Interviewer: The target is DNA-directed RNA polymerase subunit omega from a Chthoniobacterales bacterium.

Target sequence: MNPMLLEKARETVGNDKILVNLVSRRVRQLNATSRPLVEVEPGMGFIDIALKEIGEGKLSARGRAADSAAAA

Starting antibody Fv, numbered sequentially along each chain: VH: EVQLVESGGGLVQPGGSLRLSCAASEFISNVDVMSWVRQAPGKGLEWVSVIQVNGITKYADSVKGRFTISRDNSKNTLYLQMNSLRAEDTGVYYCARHSPSGMEYWGQGTLVTVSS VL: DIQMTQSPSSLSASVGDRVTITCQASQDIDTDLNWYQQKPGKAPKLLIFDATSLQTGVPSRFSASGSGTDFTFTISSLQPEDIATYYCHQVFAAPQTFGQGTRLEIK

The predicted pose of the binder on its target:
């Protein structure tokens, strides 16, 4: 788990319990074949991808991919 | 625009092998998610396999151990290696490329017939 | 594996009718459900994602609702070009299963 991605995600959400729930939910979606909404660097696991998505504001309040236009 | 073209379908005997290809018109990267979905004649859609971010693969129980999904990003091509084929594997095989919404882009399909 | 059961298996309706198709999951899948349309001889087309969201370019007469285990797909006023088979598809967990399909015909 990348501590820089975690800290930015914590700052973005502002509540660690909400953050844990968002990460858990997003990791399940990514594992179930959801396409990442951010660029993925070598060695990134699903937790780091979810943290980066949260920190970059790519997820909705429901913890879902809210904007399908990102790939276009 | 995203275009997918399947090839490699044909007639094969039970126990035989076949390799399907799916050529993509746009660059395939490590973030892309691509699937194989099949459809027996007159029947519904059946998810077969997926290759996910970082090359993680998953399979339907009905094909696990017999089919292998892979991709070559330098050639923009997805593959499905099908071994130990059975009559119930007969159908049209589609490749699909995922968007954040789901399986948004599909090929035309390639027919696989497994018959003695 | 998550089983997806669609109802009805087939349906005949007149142009202008409201058409409703249901899909039931064998376990809670949140809103991780998509709807696809497949016309004869063609690949499936994504219509609805995330249980309720309309894919870009899909006419507004299509809509969907539900969460958890019970999902509904609606065509508010059936058009001749809507003749197709409709599938729900769970994206909650692999293997990502489809419903068996609902074949829609015009009377």
């Amino acid at each position: 788990m990348n501590p820089m991605l975690l800290e930015k995600a914590r700052e973005t959400v502002g509540n660690d319990k909400i953050l844990v729930n968002l990460v858990s939910r997003r990791v399940r979606q990514l594992n179930a074949t959801s396409r990442p909404l951010v660029e993925v660097e070598p060695g990134m696991g699903f937790i780091d991808i979810a943290l980066k998505e949260i920190g970059e504001g790519k997820l909705s309040a429901r913890g879902r991919a809210a904007d399908s236009a990102a790939a276009a | 625009e995203v275009q997918l073209v399947e090839s490699g379908g044909g007639l094969v005997q039970p126990g035989g092998s076949l390799r399907l290809s799916c050529a993509a018109s746009e660059f395939i990267s490590n973030v892309d998610v691509m699937s194989w979905v099949r459809q027996a004649p007159g029947k519904g859609l059946e998810w077969v396999s997926v290759i996910q971010v970082n090359g993680i693969t998953k399979y339907a129980d009905s094909v696990k151990g017999r089919f292998t999904i892979s991709r070559d990003n330098s050639k923009n091509t997805l593959y499905l290696q099908m071994n130990s084929l059975r009559a119930e594997d007969t159908g049209v095989y589609y490749c699909a490329r995922h968007s954040p919404s789901g399986m948004e882009y599909w090929g035309q399909g390639t027919l696989v017939t497994v018959s003695s | 594996d998550i089983q997806m059961t669609q109802s009805p298996s087939s349906l005949s309706a007149s142009v202008g009718d409201r058409v409703t198709i249901t899909c039931q999951a064998s376990q809670d899948i949140d809103t991780d459900l998509n709807w696809y349309q497949q016309k004869p001889g063609k690949a499936p087309k994504l219509l609805i994602f995330d249980a309720t969201s309309l894919q870009t370019g899909v006419p507004s007469r299509f809509s969907a609702s539900g969460s958890g285990t019970d999902f509904t797909f609606t065509i508010s006023s059936l058009q001749p070009e809507d003749i197709a088979t409709y599938y729900c598809h769970q994206v909650f967990a692999a293997p990502q299963t489809f419903g068996q399909g609902t074949r829609l015909e015009i009377k």

Designer: The structures and effects discussed here are a model's predictions, plausible but never measured.

Interviewer: In the first round, which way does predicted affinity move with VH D32W, VH S99Y and VL D50N?

Designer: Sharply downward. VH Asp32 forms a salt bridge with target Arg35, which VH Ser99 grazes, and VL Asp50 pairs with target Arg62 and Arg64. The variant has no reliable pose, but removing two acids that face arginines is a plausible cause.

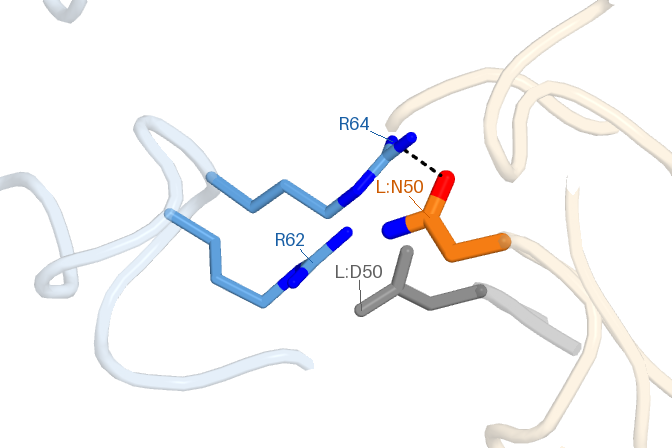
VL D50N beside target Arg62 and Arg64, with the old side chain gray, the new one orange and target residues blue. Each close-up shows one of several predicted models, with close polar atoms joined by dashes; the text goes by what most predictions agree on, which may be fewer bonds.

Interviewer: Might a variant with VH S99A, VL D30S and VL D32S be expected to bind more poorly?

Designer: Yes, poorer binding is expected. VL Asp30 pairs with target Arg25 and Arg28, and VL Asp32 with Arg28 and Arg64. The new pose is uncertain, but serines cannot supply that charge.

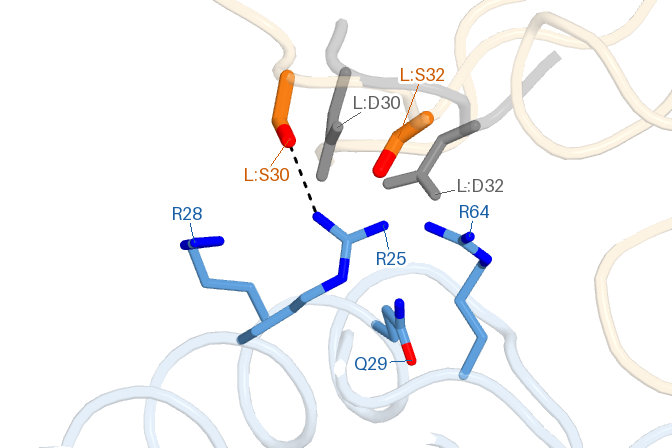
VL D30S and D32S near target Arg25, Arg28 and Arg64.

Interviewer: What would you anticipate from VL D50L with VL A93F?

Designer: A decline in predicted binding. Leucine cannot make the salt bridges of VL Asp50, and phenylalanine adds bulk where VL Ala93 brushes target Ala32. Without a dependable pose, either could be responsible.

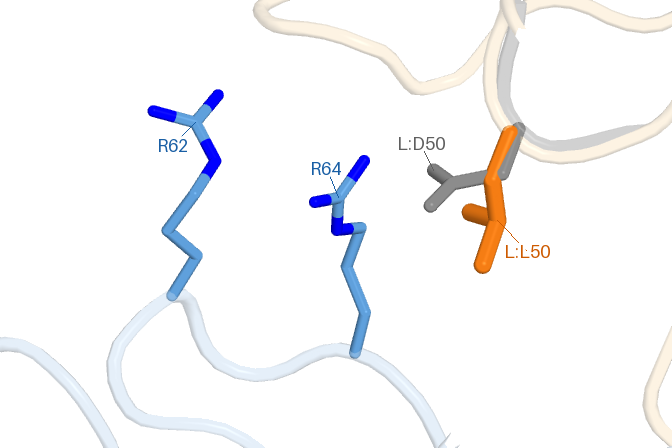
VL D50L beside target Arg62 and Arg64.

Interviewer: Say whether VH K58Y with VL F92E raises predicted binding.

Designer: It doesn't; it lowers it greatly. VH Lys58 hydrogen-bonds to the side chain and backbone of target Asn31, and VL Phe92 rests against target Arg28. The variant's placement is unresolved, though an acid offered to an arginine is evidently no guarantee of a gain.

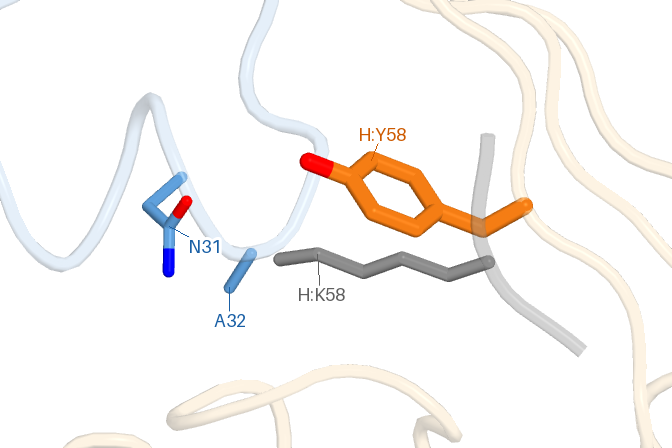
VH K58Y near target Asn31 and Ala32.

Interviewer: Where does modelled affinity go with VH V33T and VL F92L?

Designer: Down. VH Val33 lies against target Thr33 and Arg35, and threonine makes that spot more polar. Leucine removes the flat ring from beside target Arg28. Both could weaken packing, although the new contacts are unclear.

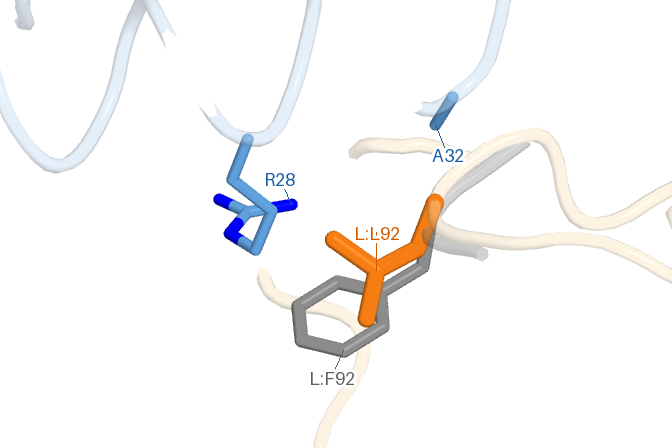
VL F92L near target Arg28 and Ala32, with the variant laid onto the earlier design's pose.

Interviewer: Should we expect weaker binding from VH K58F, VL T31S and VL V91H?

Designer: Yes, it is predicted to weaken, again with no trustworthy pose. Phenylalanine cannot replace the hydrogen bonds from VH Lys58 to target Asn31. VL Thr31 has no stable contact to lose, and VL Val91 only skims target Ala32. The starting sequence remains the working design.

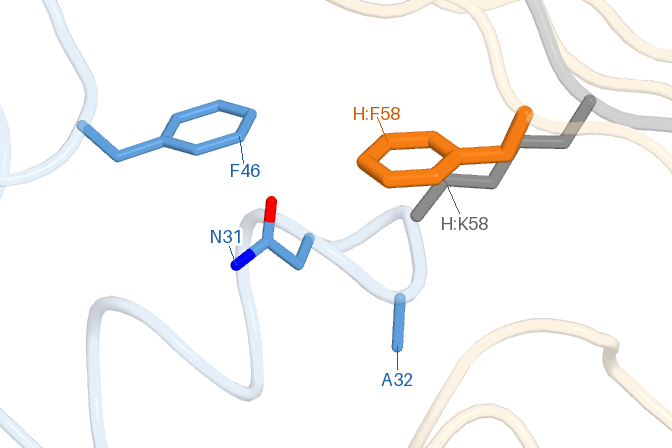
VH K58F near target Asn31, Ala32 and Phe46.

Interviewer: Suppose you try VL D30E and VL Q96I. What do you anticipate?

Designer: A large predicted improvement, making this the working design. VL Glu30 keeps the salt bridges to target Arg25 and Arg28. VL Ile96 gives up glutamine's hydrogen bonds to target Ala32 and Thr33 but still packs against Thr33, whose methyl group may suit a nonpolar neighbor. The VL Phe92 backbone gains a hydrogen bond to target Arg28, while VL Asp50 loses its bridge to Arg64.

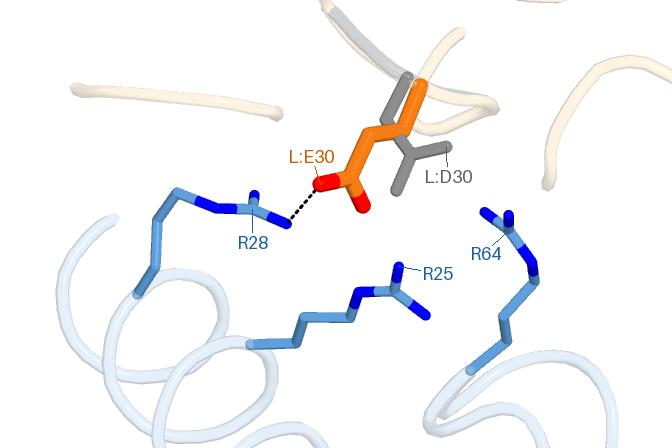
VL D30E with target Arg25, Arg28 and Arg64.

Interviewer: Do VH V33A, VH V50P and VL V91T raise computed binding?

Designer: No, they lower it. VH Ala33 still touches target Thr33 but loses Arg35, VH Pro50 hardly reaches Thr33, and VL Thr91 stays marginal. Some contacts appear elsewhere, but VL Asp32 loses target Arg28 and VH Pro100 loses Leu37. The two VH valines probably fill this space better.

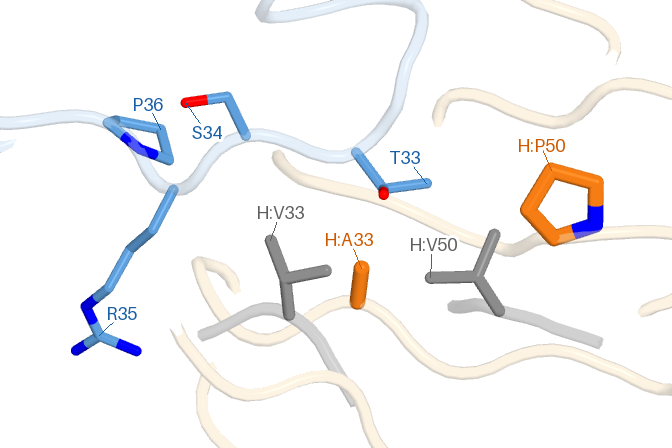
VH V33A and V50P near target Thr33 and Arg35.

Interviewer: In which direction do VH N30L, VH V50T and VL D32G take predicted affinity?

Designer: Downward. VH Leu30 trades a hydrogen bond to the target Val40 backbone for packing against Pro42, while VH Thr50 stays against target Thr33. VL Gly32 gives up the salt bridge to target Arg28. The two lost polar contacts are the likeliest explanation.

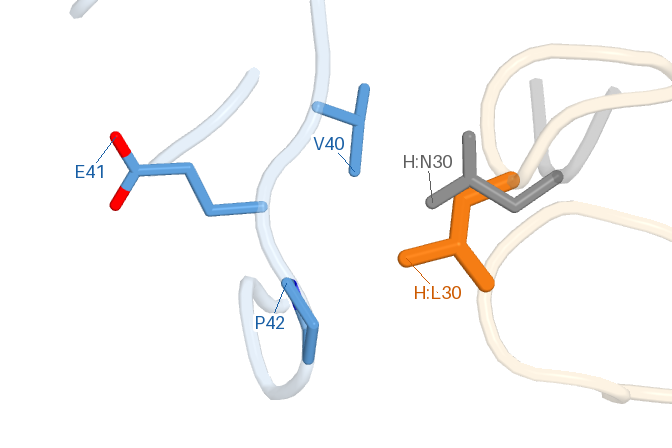
VH N30L beside target Val40, Glu41 and Pro42.

Interviewer: Might VH D32S with VH V53K be expected to hurt binding?

Designer: Yes, severely, and the model settles on no pose. Serine removes the charge facing target Arg35. Lysine puts a charge where VH Val53 meets a hydrophobic patch around target Val40 and Phe46. Either could be costly.

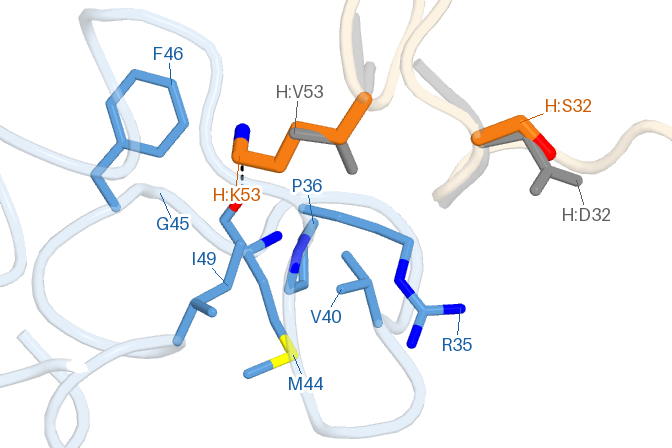
VH V53K and D32S near target Arg35, Pro36, Val40 and Phe46.

Interviewer: What would you forecast for VH S99N, VL T31Q and VL F92Y?

Designer: An improvement in modelled binding, and all three enter the working design. VL Tyr92 keeps phenylalanine's packing and backbone hydrogen bond with target Arg28. VH Asn99 lightly touches target Ser34 and Arg35, and VL Gln31 just reaches Arg62. The gain may be indirect: VH His98 now packs against target Thr33, and the VH Pro100 backbone hydrogen-bonds to Ser34 and Arg64.

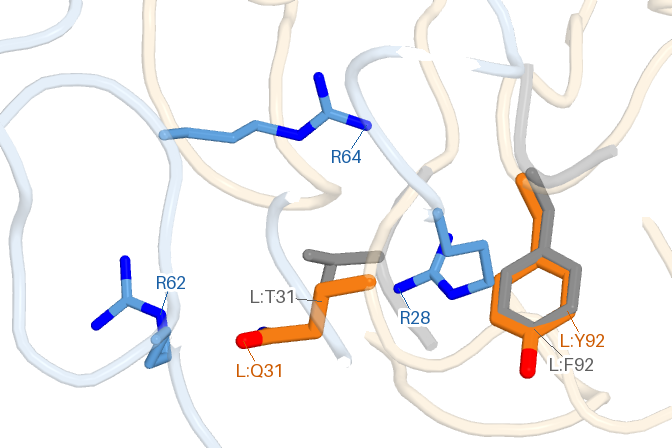
VL F92Y and T31Q near target Arg28, Arg62 and Arg64.

Interviewer: Say whether VL Y92G with VL A94S strengthens predicted binding.

Designer: It doesn't; it weakens it. VL Gly92 keeps the backbone hydrogen bond to target Arg28 but has no ring to lay against it. VL Ser94, like alanine, scarcely meets target Ala32. The missing ring seems the likelier cause, despite a new salt bridge from VL Asp32 to target Arg62.

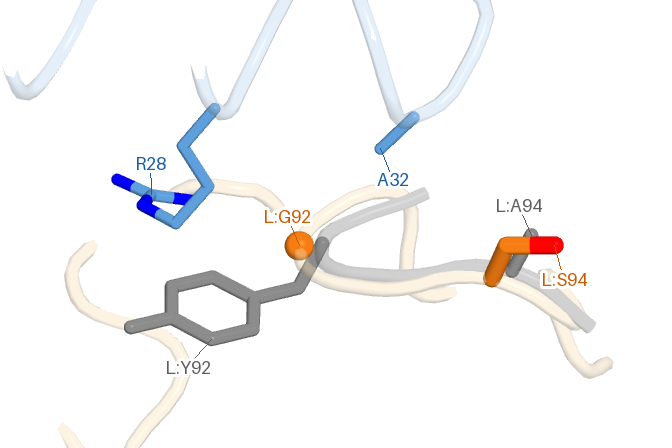
VL Y92G and A94S beside target Arg28 and Ala32.

Interviewer: Which way does computed affinity move with VH V53F and VL F49L?

Designer: It falls. VH Phe53 retains target Phe46 and Ile49 and reaches Leu30 and Pro36, but leaves Val40. The pose shifts, and despite some new contacts, VH Asn54 loses its hydrogen bond to target Met44 and VH Ile56 loses Phe46. The ring may be too bulky. VL position 49, in the framework, makes no lasting contact either way.

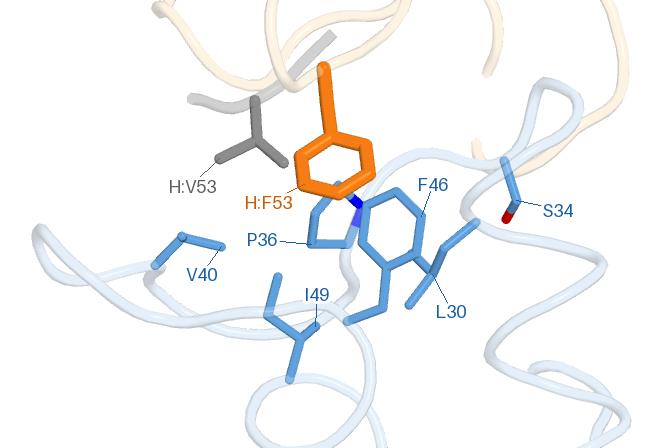
VH V53F among target Leu30, Pro36, Val40, Phe46 and Ile49.

Interviewer: Would you expect poorer binding with VH H98S and VL V91Y?

Designer: Yes, the prediction is much poorer. VH Ser98 swaps packing against target Thr33 for a hydrogen bond to its backbone, and VL Tyr91 turns a glancing contact with target Arg64 into a hydrogen bond. However, the VH Pro100 backbone loses its bonds to target Ser34 and Arg64, suggesting a disturbed CDR-H3 loop.

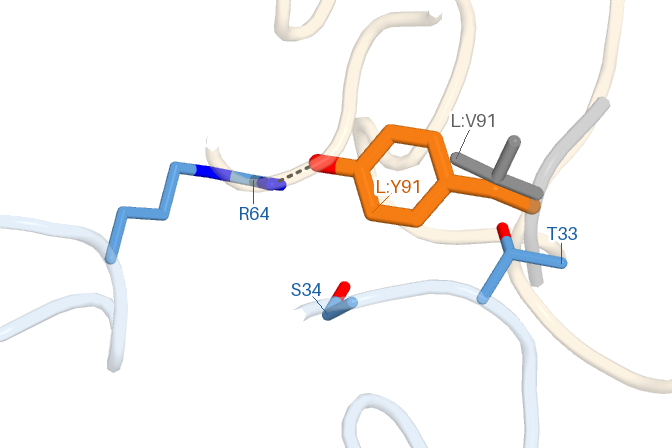
VL V91Y near target Thr33, Ser34 and Arg64.

Interviewer: If you try VH P100Y and VL A94L, what do you anticipate?

Designer: Better predicted binding, so this becomes the working design. Proline's side chain rests only on target Leu37. VH Tyr100 also lies against target Arg26 and Arg64 and hydrogen-bonds to Gln29, keeping the backbone bond to Ser34 though not to Arg64. VL Leu94 packs against target Ala32, which alanine only brushes, and VH Asn99 gains a backbone bond with target Arg35. Together these seem to outweigh a few losses in CDR-H1 and CDR-H2.

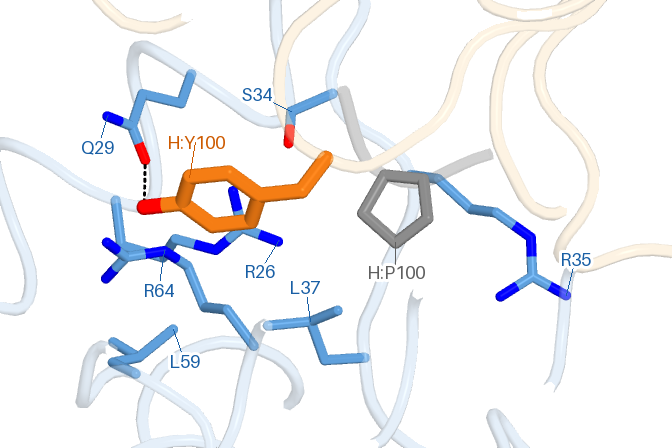
VH P100Y among target Arg26, Gln29, Ser34, Leu37 and Arg64.

Interviewer: Does VH G55D with VL E30D raise modelled binding?

Designer: It doesn't; binding is about flat, and the working design stays. VH position 55 has no steady contact before or after. VL Asp30 holds target Arg25 but loses Arg28, and VH Asn30 loses its bond to target Val40. This hints that the earlier gain owes more to VL Q96I than to D30E, though neither is tested alone.

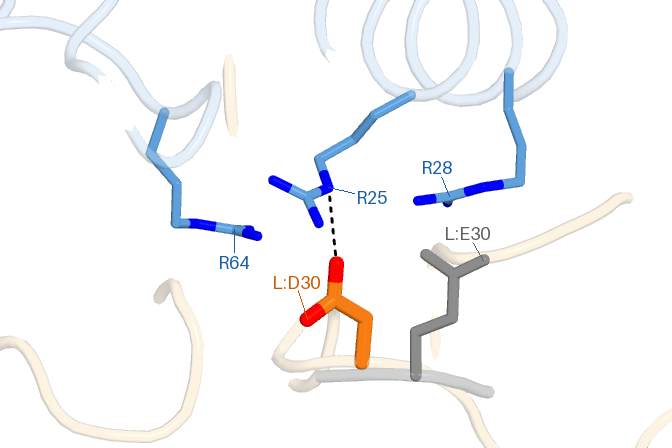
VL E30D with target Arg25, Arg28 and Arg64.

Interviewer: Where does predicted affinity go with VH N30M, VH Y105F and VL I96D?

Designer: Downward. VH Met30 exchanges the hydrogen bond to target Val40 for packing along Val40, Glu41 and Pro42, while VH position 105 remains out of contact. VL Asp96 hydrogen-bonds to target Thr33 instead of packing against it. Glutamine there is also part of a weaker design, so the site appears to prefer a nonpolar residue.

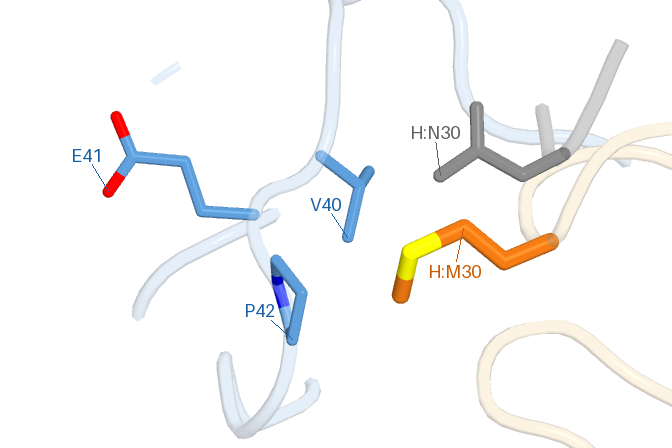
VH N30M beside target Val40, Glu41 and Pro42.

Interviewer: Which design comes out best overall?

Designer: The one carrying VH S99N and P100Y with VL D30E, T31Q, F92Y, A94L and Q96I. It is predicted to bind far better than the start, with a confidently modelled interface.

Its sequence: VH: EVQLVESGGGLVQPGGSLRLSCAASEFISNVDVMSWVRQAPGKGLEWVSVIQVNGITKYADSVKGRFTISRDNSKNTLYLQMNSLRAEDTGVYYCARHNYSGMEYWGQGTLVTVSS VL: DIQMTQSPSSLSASVGDRVTITCQASQDIEQDLNWYQQKPGKAPKLLIFDATSLQTGVPSRFSASGSGTDFTFTISSLQPEDIATYYCHQVYALPITFGQGTRLEIK

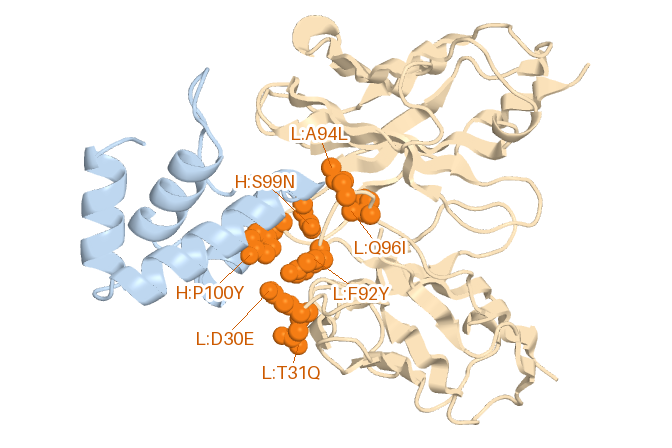
The final complex, target pale blue and binder pale orange, with side chains that differ from the start as orange spheres.

Interviewer: What does this target want from a binder?

Designer: The predictions favor acids and aromatic rings facing its arginines. VH Asp32 pairs with target Arg35, and acids at VL 30 and 32 pair with Arg25 and Arg28. VL Tyr92 lies against target Arg28, and VH Tyr100 against Arg26, Leu37 and Arg64.

Around target Ala32 and Thr33, they favor close packing from VH Val33, Val50 and His98 and VL Leu94 and Ile96. The target's Val40 and Phe46 patch suits compact VH Val53. VH Asn30, Gln52, Asn54 and Lys58 supply hydrogen bonds, mostly to target backbone.

They disfavor removing those acids or rings, putting charge or extra bulk at VH 53, putting polar residues at VL 96, and making VH 30 or 58 hydrophobic or aromatic. Because every round combines replacements, each single-position preference remains an inference.